# Designing a Minibinder Against Molybdopterin Synthase Catalytic Subunit

The target is the molybdopterin synthase catalytic subunit.

Target sequence: MGIRVQVAAFDPGAELNALHAANVGVGAVVGFAGYVRDFNEGREVGGMFLEHYPGMTEKALGKIADEAAQRWPLLRLEILHRIGRLEPGEPIVFVGTASAHRQAAFDACAFVMDYLKTRAPFWKKEDTGEGPRWVEGRDSDQAAARRW

Starting binder: SKKLKLYFKIKEIIDKKAEEVMEKVDEVDKELVKKILKEIDEKIKKLEEDPKYMEKNWAAVAKFVFAARMFYKLSGDEELKKLVEELAKELLKQ

Computed backbone of the complex, before any changes:
């Protein structure tokens, strides 16, 4: 399992391809990539800044990854999250799962994303046409996490 | 326990400084301070109801520590910074 928290940009396509990584036991890969949008909640967004706590963030993501690995027979699980300054159109997060069969890969990826949205300690400050603002968590994210 | 004392001491300092910090920060950061206070209060309330709450819930731990870190960045309080860093060190030993 891999946990990466980084300032540097990444290529979601390369991350997806790496999940198989010439392992013929992998029958399915599932990848999720989240991106910075140029519009949110009726406002133009010129970018954002993600705050985190080094060390604590990685451990929190590791706990989520450990739970997923206990529930599903994964051959590989990757979580990559950016922090710092992000511009519209840039990828923010990648979650990748690899397994022998598709259902485990799908379920584990959804589980990790639902828990990441509610358990990972990121605070987001968006640049909007009305000035910068801190973004609150969504009730739909809490409901999605509770199904698991 | 050592961690339990740190949680409550951090809460105490944040409460004591909350009004001062709210008055000095820009309008956008007033919303941040409100979020910090809500997060800290919520976690401490649960900890008061169950002293093992933080041991059972790493997400709560991470959210508390992160909120406290953001507060000391806004306040510049060196005592708070030292306590948050001590708590983080204790938590990362596990």
């Amino acid at each position: 399992m891999g946990i990466r928290v980084q300032v540097a940009a990444f290529d979601p396509g390369a991350e997806l391809n790496a999940l198989h990584a010439a392992n013929v036991g992998v029958g399915a890969v599932v990848g999720f990539a989240g991106y910075v949008r140029d519009f949110n909640e009726g406002r133009e967004v010129g970018g954002m800044f993600l705050e985190h706590y080094p060390g604590m963030t990685e451990k929190a993501l590791g706990k989520i990854a450990d739970e997923a690995a206990q529930r599903w027979p994964l051959l590989r699980l990757e979580i990559l999250h950016r922090i710092g300054r992000l511009e519209p159109g840039e990828p923010i997060v990648f979650v990748g799962t690899a397994s022998a069969h598709r259902q485990a890969a799908f379920d584990a990826c959804a589980f990790v994303m639902d828990y990441l949205k509610t358990r990972a300690p990121f605070w987001k400050k968006e640049d909007t046409g009305e000035g910068p603002r801190w973004v609150e968590g969504r009730d739909s994210d809490q409901a999605a996490a509770r199904r698991w | 326990s050592k961690k339990l004392k740190l949680y409550f001491k951090i809460k105490e300092i944040i409460d004591k400084k909350a009004e001062e910090v709210m008055e000095k920060v820009d309008e956008v950061d007033k919303e941040l301070v409100k979020k910090i206070l809500k997060e800290i209060d919520e976690k401490i309330k649960k900890l008061e109801e169950d002293p093992k709450y933080m041991e059972k819930n790493w997400a709560a731990v991470a959210k508390f520590v992160f909120a406290a870190r953001m507060f000391y960045k806004l306040s510049g309080d060196e005592e708070l910074k030292k306590l948050v860093e001590e708590l983080a060190k204790e938590l990362l030993k596990q």

Every structure and every outcome below was computed, with binding estimated from predicted interfaces; nothing here has been measured.

## 1. Trial 1: A59W and R69L

Two changes go into the binder's helix 4: A59W and R69L. The pair is predicted to be deleterious, so the starting design remains the best design so far. At position 59, tryptophan packs against the target's R119, just as alanine did. At 69, the arginine side chain hydrogen-bonds to the backbone of the target's H52 and packs against Y53; leucine keeps only the Y53 packing. Losing that polar contact may contribute, since leucine cannot hydrogen-bond through its side chain. Three contacts elsewhere also go: the binder's V28 with P132, and I36 and A67 with W123.

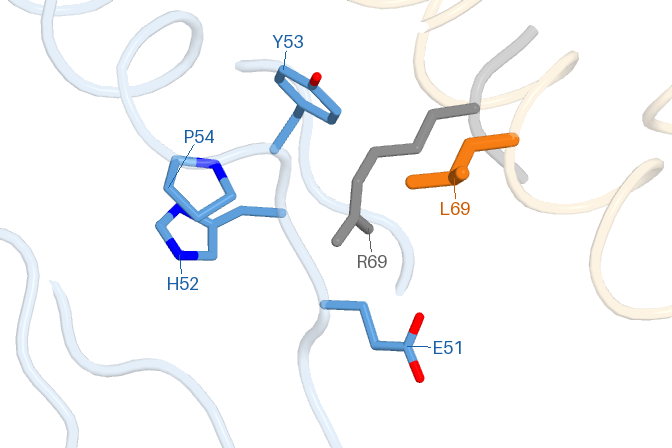
R69L on the binder, near the target's E51, H52, Y53 and P54, with the old side chain in gray, the new one in orange and the target in blue. Only one of the repeated predictions is pictured each time, with dashes for its possible hydrogen bonds; some don't hold up in repeat predictions, and the text doesn't count them.

## 2. Trial 2: W58E and A88I

Here W58E in helix 4 is combined with A88I in helix 5. This version ranks far lower than the best design so far and is not carried forward. Before the change, the binder's W58 packs against the target's M56, K59, A60 and K63, while A88 sits against Y53. Afterwards the model no longer places the binder with confidence, so no new contacts can be read. One likely factor is that glutamate gives up the broad aromatic surface tryptophan laid over M56, though A88I may matter as well.

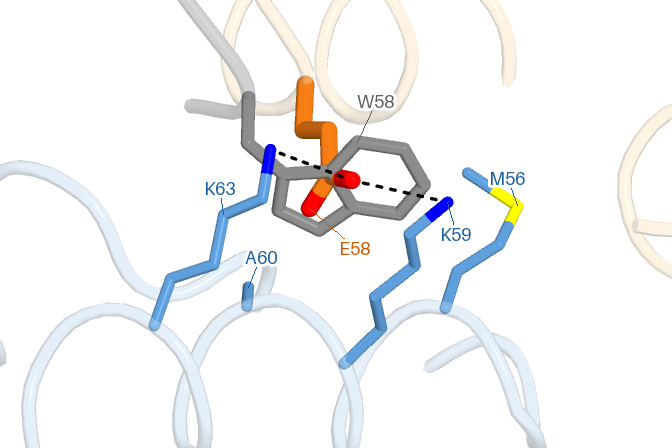
W58E on the binder, beside the target's M56, K59, A60 and K63.

## 3. Trial 3: E85V and A88L

Both changes fall in helix 5: E85V and A88L. By the score, the result is far inferior, and the best design so far stays in place. E85 has only a marginal contact with the target's Y53, and A88 packs on that same tyrosine. The variant has no reliable predicted placement on the target, so the fate of these contacts is unknown. Leucine is much bulkier than alanine, and crowding near Y53 is a possible cause, but the trial cannot separate the two changes.

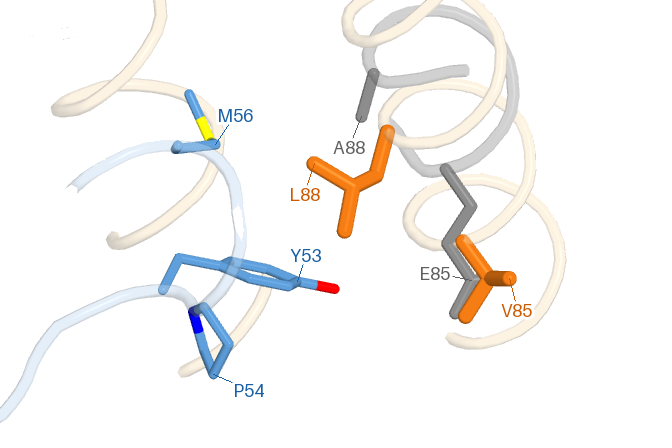
E85V and A88L on the binder, near the target's Y53, P54 and M56.

## 4. Trial 4: A67K and K73W

Helix 4 receives A67K and K73W. Together they are predicted to be strongly deleterious, and neither is kept. In the best design so far, A67 packs against the target's W123 and K73 forms a salt bridge with E51. Again the prediction fails to settle on a binding arrangement. K73W removes a positive charge that faced an acidic residue, which is a plausible part of the loss; A67K puts a long, charged side chain where a small one had been.

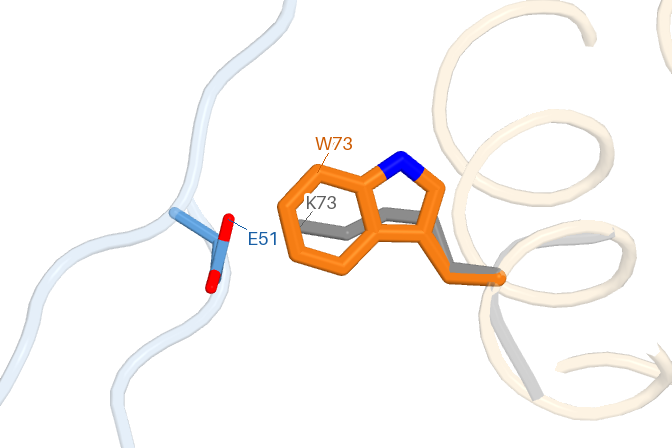
K73W near the target's E51, with the variant laid onto the earlier design's pose.

## 5. Trial 5: A67V and M70A

Two more helix 4 positions change, A67V and M70A. The combination ranks lower than the best design so far, which therefore does not move. V67 packs on the target's W134 instead of W123, while A70 touches W123 instead of E51. The binder's F66 gains F122, but helix 2 loses ground: V28 lets go of P132, and the hydrogen bonds from D29 to W134 and from K35 to the W134 backbone disappear. Shrinking methionine to alanine removes contact surface, which may be part of the reason.

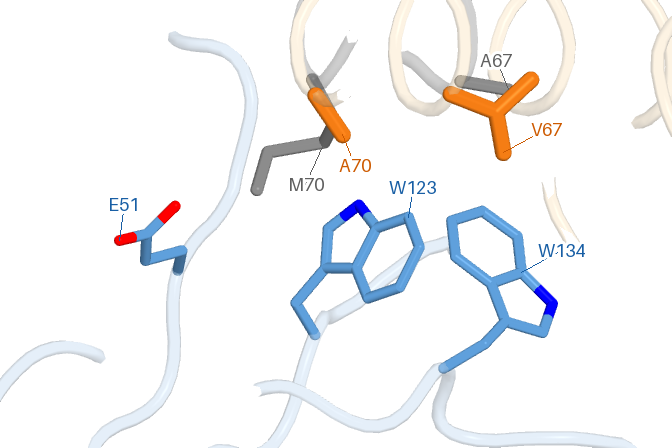
A67V and M70A on the binder, near the target's E51, W123 and W134.

## 6. Trial 6: E39Q and F66V

This trial joins E39Q in helix 2 to F66V in helix 4. The pair is predicted to be highly beneficial, and both changes carry forward in a new best design so far. F66 had packed against the target's E51, H52, Y53, P121 and W123; V66 keeps H52, Y53 and W123. Q39 makes a marginal contact with W123, where E39 had no lasting one. The binder's A62 gains M56 and K63 gains P121, although two helix 2 hydrogen bonds and the L92 contact with K59 are lost. Perhaps the smaller valine lets the surfaces settle together better, but the gain belongs to the pair.

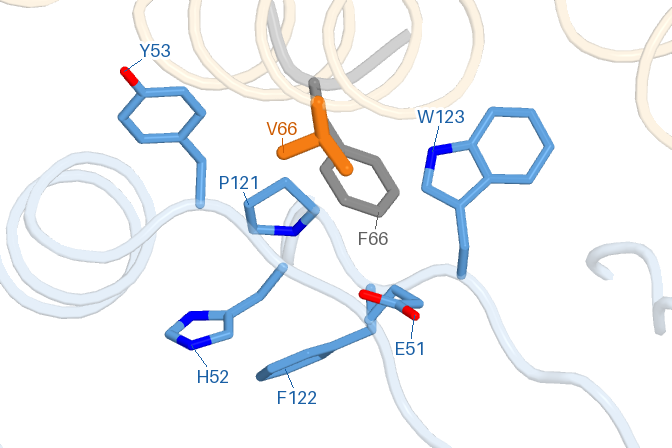
F66V on the binder, near the target's E51, H52, Y53, P121, F122 and W123.

## 7. Trial 7: V84G and L91I

Helix 5 now takes V84G and L91I. The outcome is far inferior to the best design so far, and both changes are dropped. The contacts do not explain why. Position 84 touches the target's Y53 only marginally before and after, and I91 keeps both the packing on M56 and the hydrogen bond from its own backbone to K59. L92 even regains K59. Glycine tends to loosen helices, so a less stable helix 5 is one possibility.

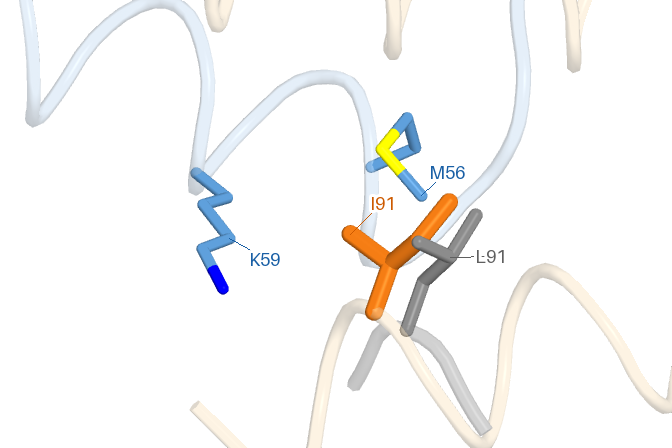
L91I on the binder, beside the target's M56 and K59.

## 8. Trial 8: L32P and K73F

The next pair is L32P in helix 2 and K73F in helix 4. It is predicted to be deleterious, leaving the best design so far unchanged. L32 packs on both the target's W123 and W134, whereas P32 reaches only W134. F73 still packs on E51 but can no longer form the salt bridge that K73 made. Nearby, V28 loses P132 and K35 loses its packing on both tryptophans. Proline is a poor fit inside most helices, which could account for the weakened contacts along helix 2.

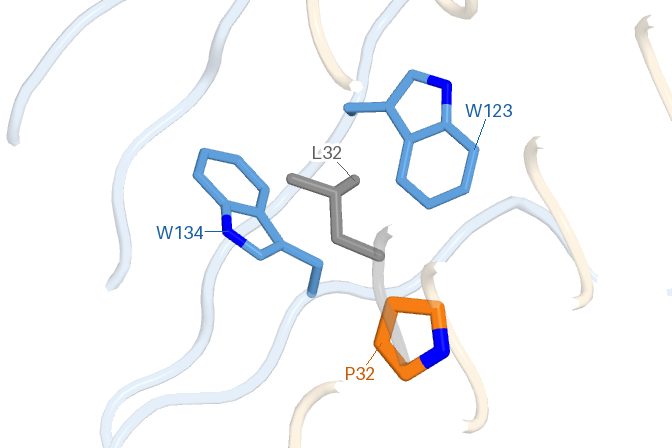
L32P on the binder, near the target's W123 and W134.

## 9. Trial 9: I36L and A88M

I36L in helix 2 is tested with A88M in helix 5. Despite the modest look of these changes, the design ranks far lower, and the best design so far holds. L36 packs on the target's W123 as I36 did, and M88 adds M56 to the existing Y53 contact. Some hydrogen bonds from helix 2 return, while K35 loses packing on W134, K63 loses P121 and V66 loses H52. Those losses look too small to explain the size of the drop; methionine's extra bulk at 88 is only a possible cause.

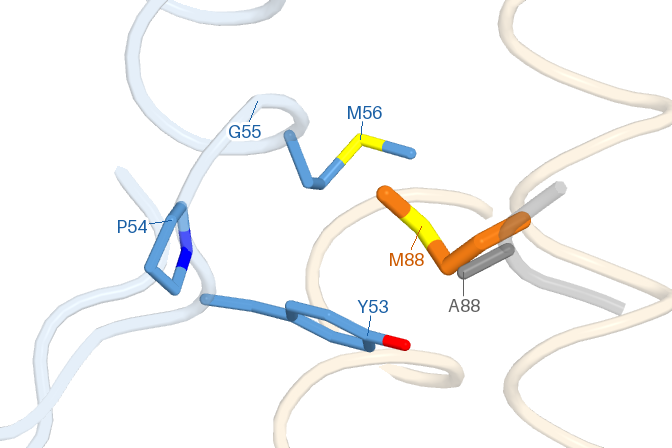
A88M on the binder, near the target's Y53, P54, G55 and M56.

## 10. Trial 10: V33I and Q39F

Both changes lie in helix 2: V33I and Q39F. The pair is predicted to be beneficial, so it is carried forward and sets the new best design so far. Position 33 has no lasting target contact before or after. At 39, a marginal touch on the target's W123 becomes real packing, a natural match between two aromatic side chains. The binder's K63 shifts too, giving up the T118 backbone and R119 in favor of W123, and V66 picks up E51. Q39F has the clearer link to the interface, but V33I was not tested alone.

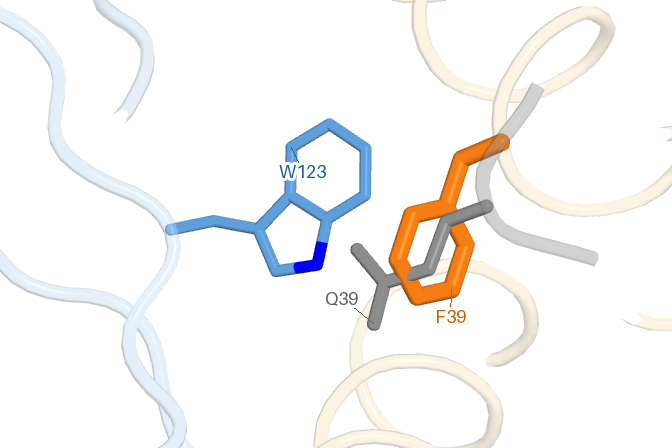
Q39F on the binder, beside the target's W123.

## 11. Trial 11: V66E and A67E

Two neighbors in helix 4 become acidic: V66E and A67E. The prediction is strongly deleterious, and the best design so far stays as it is. E66 makes new hydrogen bonds with the target, to the Y53 backbone and from its own backbone to W123, but loses its packing on E51 and Y53. E67 still packs on W123, yet now lies close to the target's E136. Negative charge beside an acidic residue is a likely penalty. Elsewhere, D26 and D29 gain salt bridges with R133, while F39 loses W123.

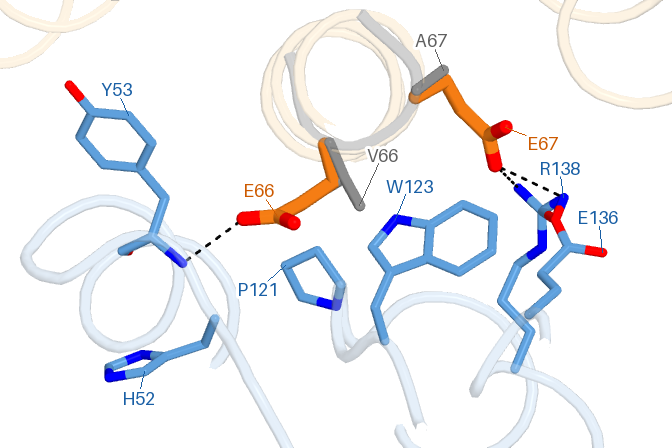
V66E and A67E near the target's H52, Y53, P121, W123, E136 and R138, with the old binder laid onto the new pose.

## 12. Trial 12: A60E and R69Y

Helix 4 is changed at two places, A60E and R69Y. The result is predicted to be neutral, and the best design so far is retained. Position 60 has no lasting target contact either way. R69 forms a salt bridge with the target's E51, hydrogen-bonds to the H52 backbone and packs on Y53; Y69 keeps only the packing. The binder's K73 now pairs with E51, which may offset part of the lost charge interaction.

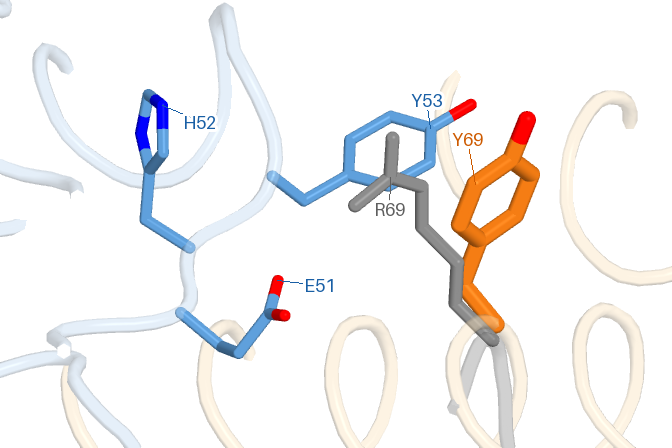
R69Y on the binder, near the target's E51, H52 and Y53.

## 13. Trial 13: K35E and M70V

K35E in helix 2 is paired with M70V in helix 4. By the score this is far inferior, and neither change is kept. K35 packs on the target's W134 and forms a salt bridge with E136; E35 has no lasting contact. M70 packs on E51, W123 and W134, but the shorter V70 reaches only E51. New salt bridges, from D29 to K125 and from K73 to E51, do not make up the difference. Reversing the charge opposite E136 is a probable contributor.

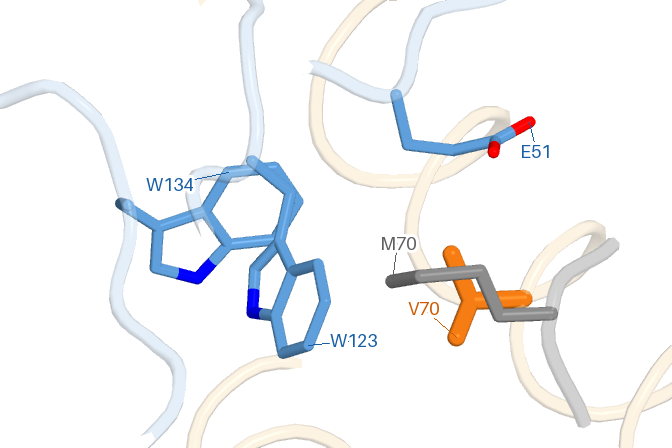
M70V on the binder, near the target's E51, W123 and W134.

## 14. Trial 14: V28M and K35E

K35E returns, this time beside V28M, also in helix 2. The pair ranks lower, and the best design so far is unchanged. M28 keeps the target's P132 and adds K125. E35 packs on W123 instead of W134 and sits near E136, where the lysine had made a salt bridge. Two negative charges close together probably disfavor binding, in line with the previous trial.

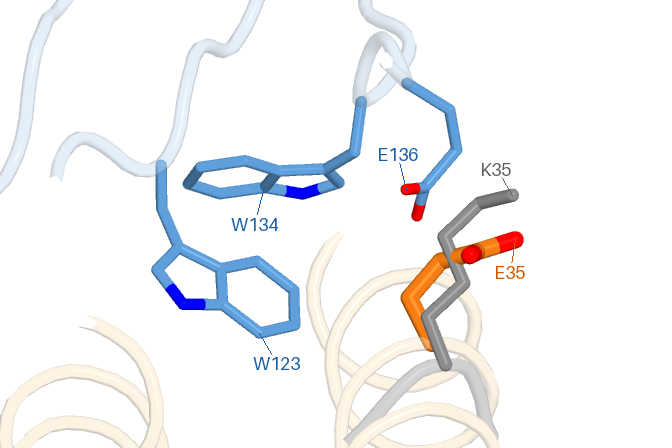
K35E on the binder, near the target's W123, W134 and E136.

## 15. Trial 15: L32F and A62G

L32F in helix 2 is combined with A62G in helix 4. The prediction is deleterious, and the best design so far stands. F32 still packs on the target's W123 and W134. G62 only grazes M56 and P121, which A62 had packed against, and the binder's I36 and M70 lose contacts with the tryptophans. The larger phenylalanine may push its neighbors aside, though A62G clouds the picture.

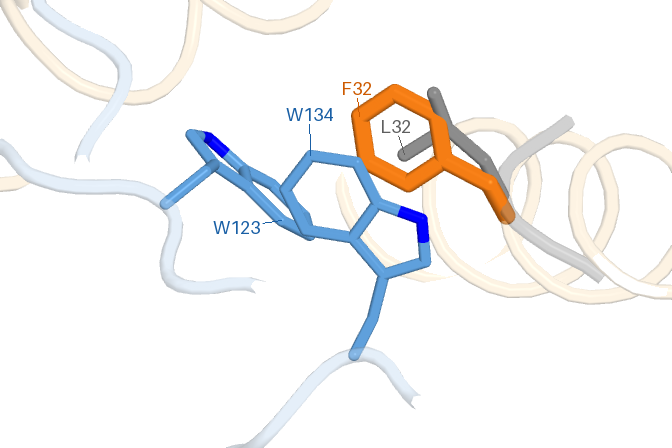
L32F on the binder, near the target's W123 and W134.

## 16. Trial 16: E31H and W58Y

The changes here are E31H in helix 2 and W58Y in helix 4. Predicted binding is essentially unchanged, so the design is not carried forward. Position 31 has no lasting target contact with either residue. Y58 packs on the target's M56, K59, A60 and K63 as W58 did, but without the hydrogen bond to the M56 backbone. An aromatic ring seems to be enough to hold this patch.

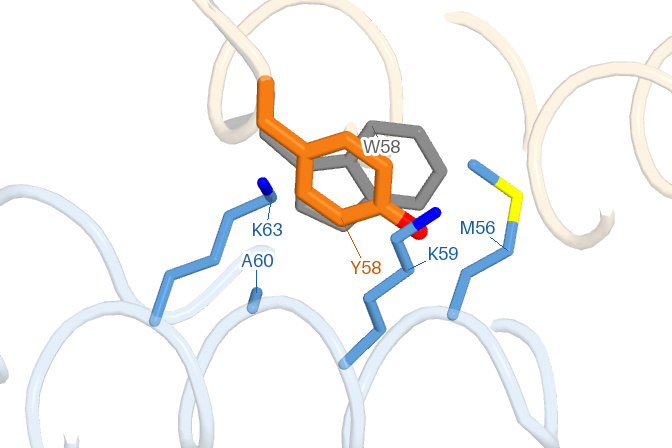
W58Y on the binder, beside the target's M56, K59, A60 and K63.

## 17. Trial 17: E31K and L32F

L32F appears again, now with its helix 2 neighbor E31K. The pair is inferior by the score, and the best design so far is kept. K31 has no lasting contact, and F32 packs on the target's W123 and W134 as leucine did. The one loss is the binder's I36 from W123, also seen in the earlier L32F trial. That fits the idea that phenylalanine is a little too large here.

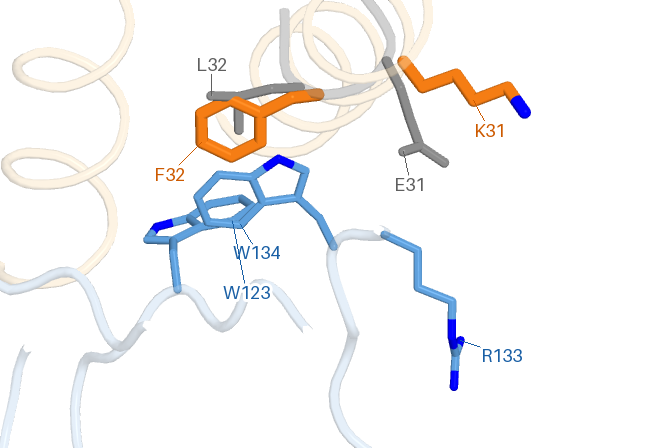
E31K and L32F on the binder, near the target's W123, R133 and W134.

## The overall best design

The design from trial 10 finishes as the overall best, predicted to be far superior to the start. It carries V33I, E39F and F66V.

Final binder: SKKLKLYFKIKEIIDKKAEEVMEKVDEVDKELIKKILKFIDEKIKKLEEDPKYMEKNWAAVAKFVVAARMFYKLSGDEELKKLVEELAKELLKQ

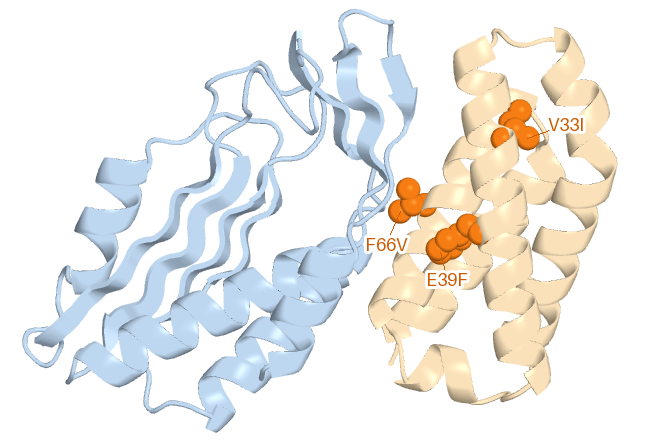
The whole final complex, with the target in pale blue, the binder in pale orange and the side chains that differ from the start as orange spheres.

## What this target wants from a binder

The predictions favor a helix 2 that lies against the target's W123 and W134. Leucine suits position 32: proline and phenylalanine both appear only in lower-ranked pairs. Position 39 does well with phenylalanine against W123. Position 35 should stay positive to face E136, as glutamate ranks lower with two different partners.

In helix 4, position 58 calls for a broad aromatic over M56, K59, A60 and K63; tyrosine does about as well as tryptophan, while glutamate appears in a far worse pair. Valine at 66 belongs to a strongly favored pair, and glutamate there to a strongly disfavored one. Alanine is the safest choice at 67, where lysine, valine and glutamate all come with losses. Methionine at 70 is worth keeping, since both smaller replacements sit in weaker pairs. Position 69 is more tolerant: tyrosine is neutral in its pair, though leucine falls in a losing one.

In helix 5, a small residue at 88 looks wise, because isoleucine, leucine and methionine all accompany large predicted losses. Leucine at 91 is also best left alone, although its one trial included a glycine change.

Above all, avoid adding negative charge near E136 or bulk where the helices already fit closely. Most changes were tested in pairs, so these remain leanings from predictions, not settled rules.